The binder, a 114-residue nanobody, covered a surface of β-strands, edged by loops and a stretch of helix, on the UPF0248 protein GACE_0115 from Geoglobus acetivorans. All structures and the binding verdicts drawn from them were computed, not measured.

Target sequence: MKKSEIKVILDKFRWHPEYDLRNVLIKYIDRPKGYSVISGEQIREIGHAFIYTESSTIPHHRVIEISYCGKTVWKKLINSGELADRDDGEKQA

Starting binder: QVQLVESGGGLVQAEGSLRLSCLVSGDISSIYLLGWYRQAPGKQREFVARIDSYGSINYADSVRGRFTISKDNSKKTLYLQMGSLQPEDTAVYYCRLDSSYSYWGQGTQVTVSS

Backbone model:
């Protein structure tokens, strides 16, 4: 199975010596509430299709945005062209 | 720069209640986690409760059903309502923000007497 973009990015922050997974925030779709956030510190394992935490299992396809040190490093494409604003925390709520 | 200031700690009898507050100042991102951690003497700091920017809440099993986390965005304040307190809840309670970085408050002492 091909690696998801989510796994590639999170593995970088977990294993690359210049980065720290603890500085990662992940926004994801969490029904029925709409959205939820976890920190990289909460992650126990990054699987091929899921992120595993102590309390939940998050499918990669539900991830909407990943930030590192408050700056967006990945955002799910929802509309053409919106990625021009992928880089900050001044998003919708 | 971000600052976190806890208040509301004190001495309380078992089965009693306390409400902790944490005033958050400074600029934070629209995506964040706010939470409470605690550290008893001789033990590692442990997670108590957290609430995210969307209102999603998680609790440690040891406090579920007894503690309630909440926030007031207009006052930039995080709360922890602690009920049915027991001596084992005695600890320094810390406010934590995960935003651009992880920030900690100075802590507030909660002591539950038998």

Numbering is sequential along each chain rather than by an antibody scheme. The target's strands presented hydrophobic L25, V37 and I38 alongside charged K27 and E65, while the helix supplied E41 and Q42. Each design made one mutation in the parent sequence, meaning the best binder up to that point.

## Design 1: L33M

L33M replaced a CDR1 leucine that rested on target V37, I38 and S39. Predicted binding verdict: greatly worsened. The binder could no longer be placed reliably on the target. The longer, more flexible methionine may have fitted this patch poorly.

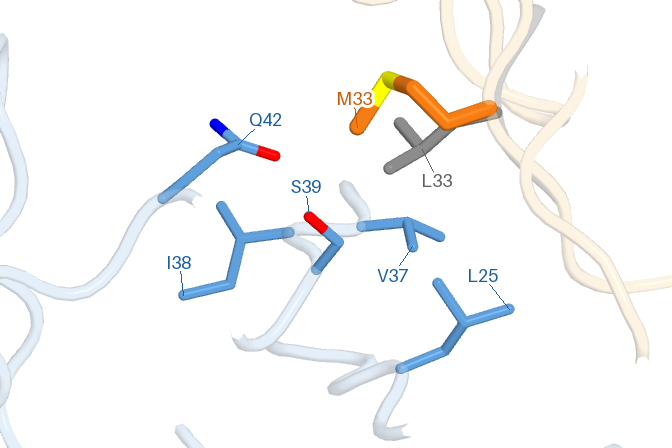
L33M near target V37, I38 and S39, with the old side chain gray, the new one orange and target residues blue. These views use one predicted model apiece and draw its polar contacts as dashes; a bond that most other predictions lack is treated as absent in the text.

## Design 2: S30D

S30D put a negative charge on a CDR1 position that had no consistent target contact. It likely made the nanobody a far looser binder than the parent sequence. No dependable binding mode emerged, and the contacts did not explain why.

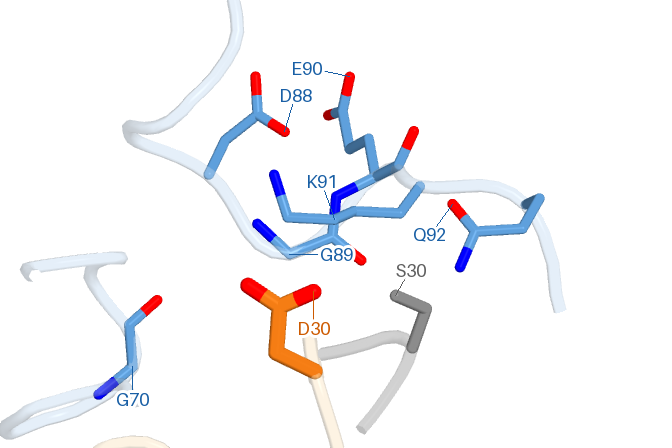
S30D laid onto the parent's pose, with target G70, D88 and E90.

## Design 3: L33I

L33I moved the branch point of the side chain lying against target V37, I38 and S39. Its computed annotation was affinity-enhancing, and it was carried forward. Isoleucine touched the same residues, so the gain probably came from shape, with the β-branched side chain sitting more snugly on the strand.

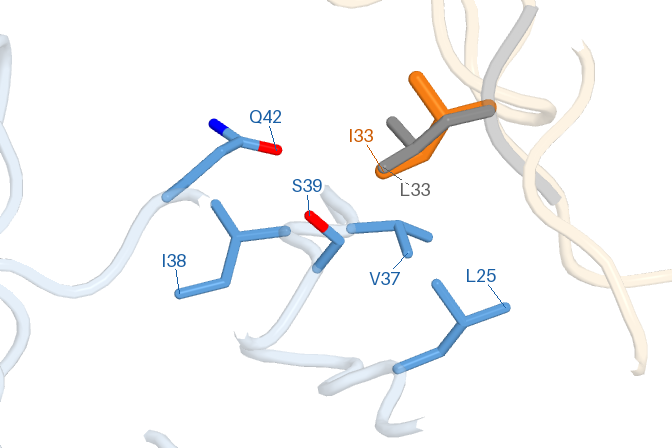
L33I with target V37, I38 and S39.

## Design 4: D52N

D52N neutralized a CDR2 aspartate that lay against target V37 and hydrogen-bonded to its backbone. Predicted binding worsened sharply. The complex had no reliable arrangement. Asparagine is similar in size but accepts hydrogen bonds less strongly, which suggested that the carboxylate mattered.

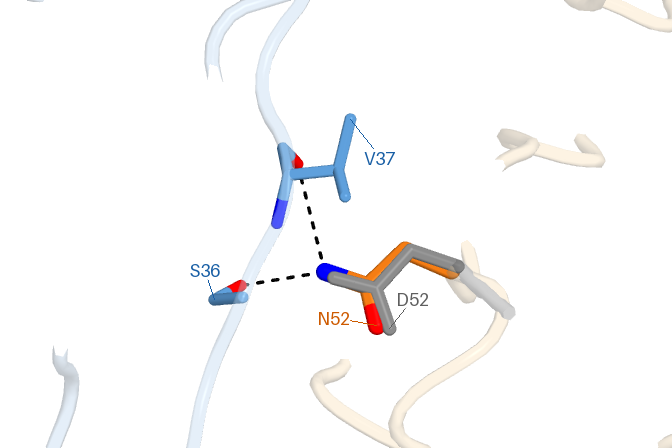
D52N beside target S36 and V37.

## Design 5: I33Y

I33Y placed an aromatic ring where isoleucine met target V37, I38 and S39. The expected result was a much looser binder than the parent sequence. Its position on the target became uncertain, plausibly because tyrosine was too bulky for a site that suited a compact side chain.

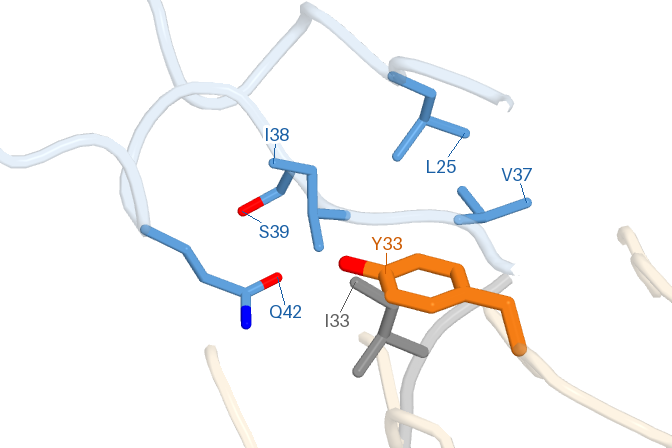
I33Y with target V37, I38, S39 and Q42.

## Design 6: R96H

R96H changed the CDR3 arginine that formed a salt bridge with target E41. The prediction marked it as strongly affinity-reducing. Histidine made no lasting contact, although binder D98 now touched target L25. Being shorter and mostly uncharged, histidine probably could not replace the ion pair.

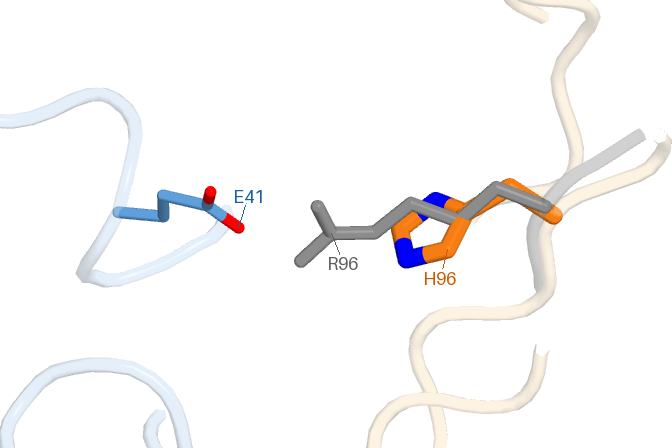
R96H and target E41.

## Design 7: D52I

D52I swapped the aspartate bonded to the backbone of target V37 for a hydrophobic residue. Modelled binding verdict: much worse. No trustworthy pose was found. Isoleucine's side chain cannot hydrogen-bond, so this result, like D52N, pointed to a need for a strong acceptor.

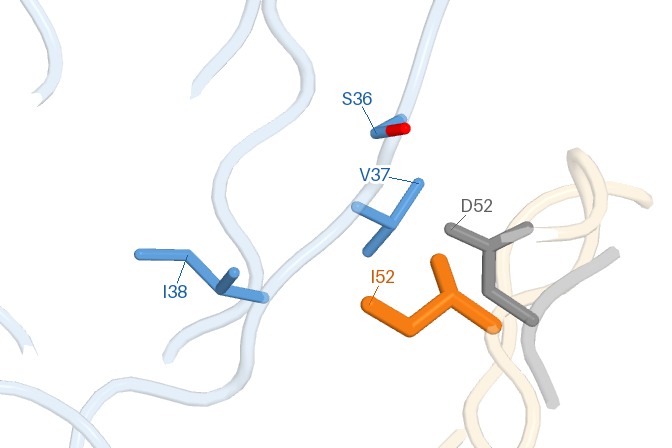
D52I near target S36, V37 and I38.

## Design 8: Y101I

Y101I exchanged a CDR3 tyrosine that leaned on target C69. It likely left the binder neither tighter nor looser, and the parent sequence stayed. Isoleucine only grazed target N23, suggesting that the ring's contact with C69 was dispensable.

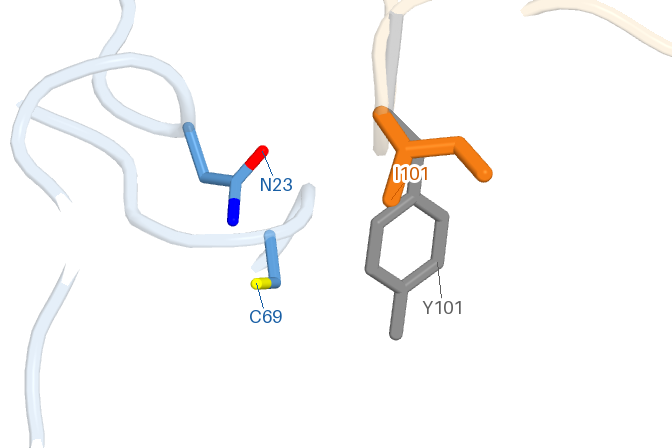
Y101I with target N23 and C69.

## Design 9: Y101P

Y101P put proline in place of the same tyrosine next to target C69. Its predicted annotation was affinity-reducing. Proline had no stable contact. Binder S100 gained contact with target C69 and hydrogen bonds to the backbones of N23 and G70, but binder S56 lost its hydrogen bond to target S36. Proline may have reshaped CDR3 and shifted the binder at the expense of CDR2.

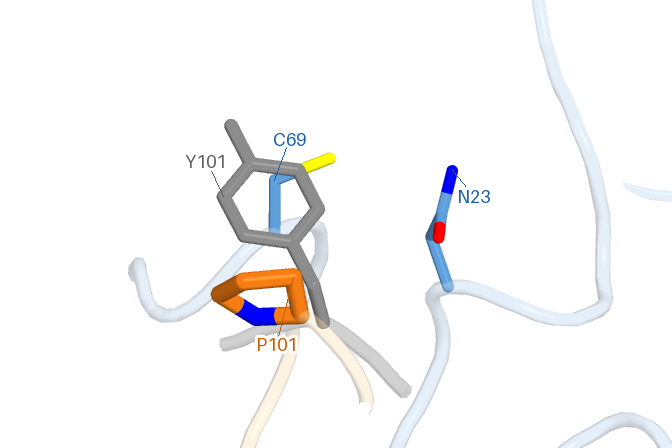
Y101P with target N23 and C69.

## Design 10: I31L

I31L altered a CDR1 residue that, in the parent sequence, contacted target K27 and V37. Computed binding improved, and L31 joined I33 in the parent sequence. Leucine lay against target L25, K27 and E65. Binder S100 gained contact with target C69, and binder Y101 with target N23, while binder D98 came near the like-charged target E41. Branching farther from the backbone may have helped leucine settle on L25 and the aliphatic stems of K27 and E65, although isoleucine had also reached them in the starting binder.

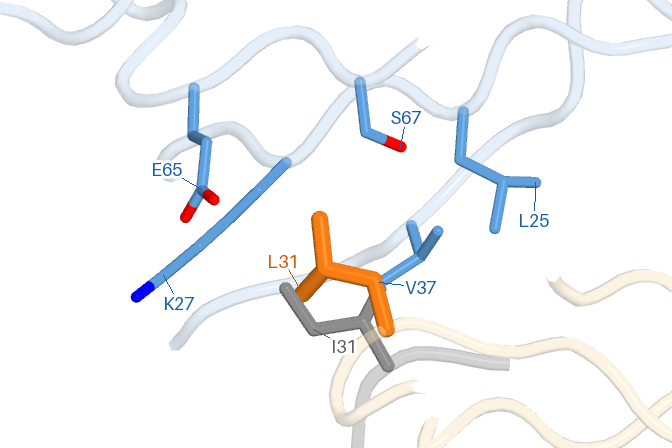
I31L among target L25, K27, V37 and E65.

## Design 11: L31V

L31V shortened the side chain spanning target L25, K27 and E65. It likely made a looser binder than the parent sequence. Valine touched only target V37, apparently lacking the reach to cover the rest of the patch.

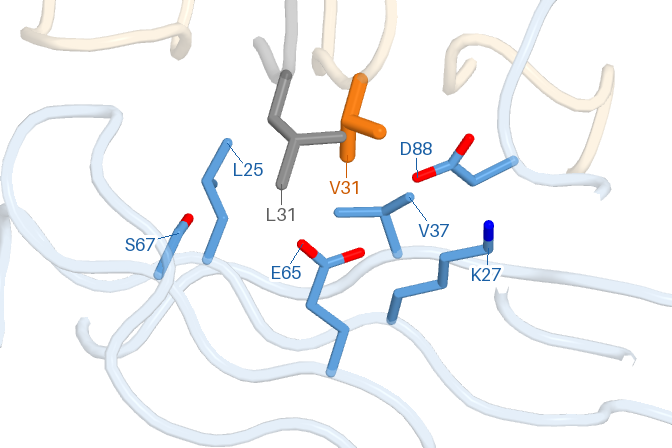
L31V among target L25, K27, V37 and E65.

## Design 12: L31M

L31M substituted an unbranched chain for the leucine on target L25, K27 and E65. It was predicted to be affinity-neutral, and leucine was retained. Methionine kept those contacts and added target V37. Its greater flexibility may have offset the extra coverage.

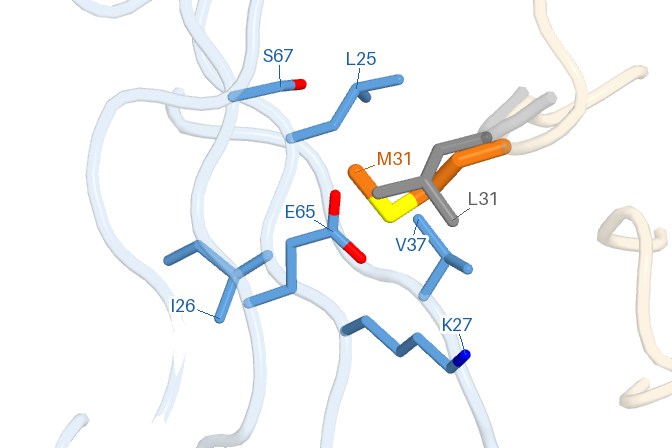
L31M among target L25, K27, V37 and E65.

## Design 13: R96E

R96E reversed the charge of the residue paired with target E41. Predicted binding verdict: severely worsened. Glutamate found no steady partner. Binder S100 and Y101 lost their respective contacts with target C69 and N23, though binder Y54 picked up target S36. Together with R96H, this implied that the salt bridge was important, and repulsion may have added to the cost.

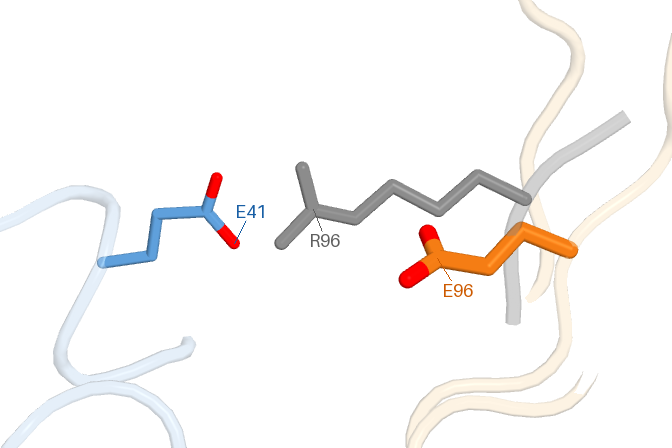
R96E and target E41.

## Design 14: Y32G

Y32G removed a CDR1 ring that only brushed target L25 and V37. The nanobody was expected to bind far more loosely than the parent sequence. It adopted no convincing pose, which such light contacts did not explain. Tyrosine may have supported the loop carrying binder L31 and I33, whereas glycine would let it flex.

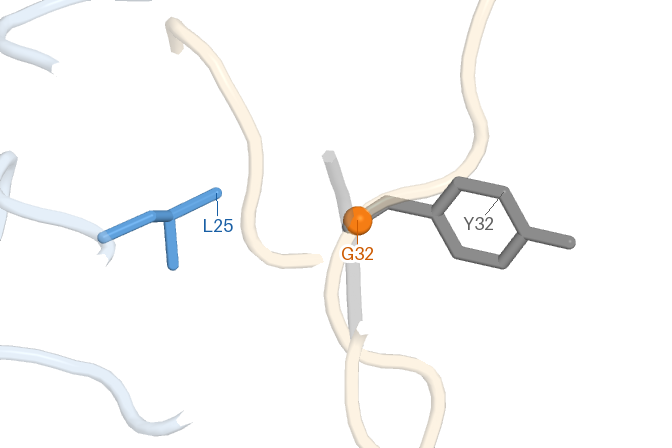
Y32G laid onto the parent's pose, with target L25.

## Design 15: R50Y

R50Y replaced the CDR2 arginine that lay against target Q42. Its modelled annotation was strongly affinity-reducing. Tyrosine hydrogen-bonded to Q42, but binder S100 left target C69 and binder Y101 left target N23. The rigid ring or the lost positive charge may have unsettled the binder more than the new bond could repay.

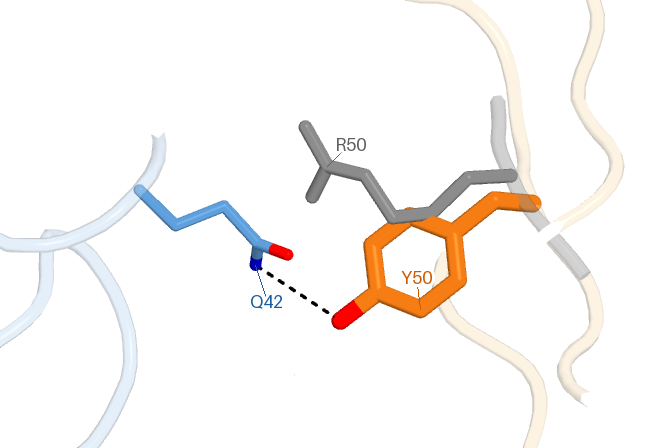
R50Y and target Q42.

## Design 16: S99T

S99T added a methyl group to a CDR3 serine in faint contact with target L25 and G70. Predicted binding worsened. Threonine just skimmed target L25, and binder D98 no longer sat near target E41. Separating like charges would ordinarily help, so the contacts left this result unexplained.

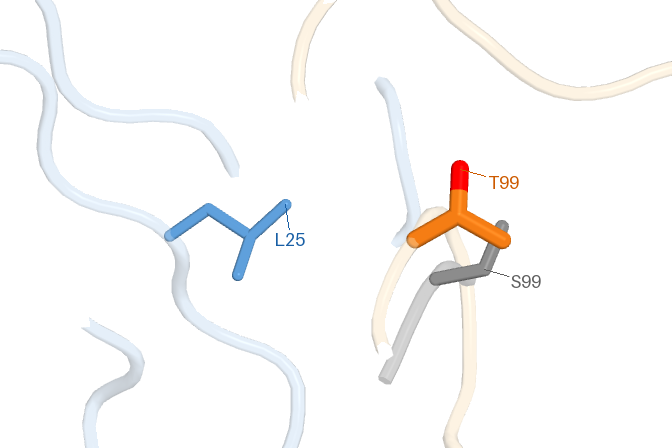
S99T and target L25.

## The resulting binder and its interface

The best design carried L33I and I31L, and was predicted to bind far better than the starting nanobody.

Final binder: QVQLVESGGGLVQAEGSLRLSCLVSGDISSLYILGWYRQAPGKQREFVARIDSYGSINYADSVRGRFTISKDNSKKTLYLQMGSLQPEDTAVYYCRLDSSYSYWGQGTQVTVSS

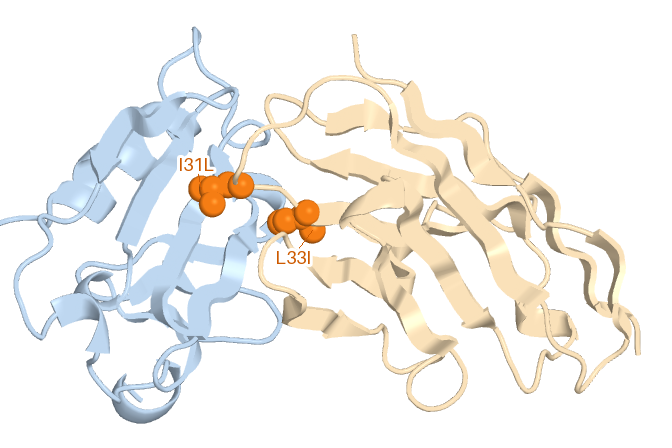
The whole final complex, with the target pale blue, the binder pale orange and the mutated side chains L31 and I33 as orange spheres.

The predictions favored closely fitted aliphatic side chains against the target's strands. Binder position 33 did best with isoleucine on target V37, I38 and S39, and poorly with methionine or tyrosine. Position 31 preferred the reach of leucine or methionine across target L25, K27 and E65.

Among the binder's polar residues, the predictions favored aspartate at 52 for the backbone of target V37, arginine at 96 for target E41, and arginine over tyrosine at 50 beside target Q42. Binder Y54 and S56 hydrogen-bonded to target K27 and S36, respectively, but were never varied. Position 101 accepted isoleucine as well as tyrosine. In the binder's loops, the modelled results argued against aspartate at 30, glycine at 32, threonine at 99 and proline at 101, so even positions with little target contact were not free to change.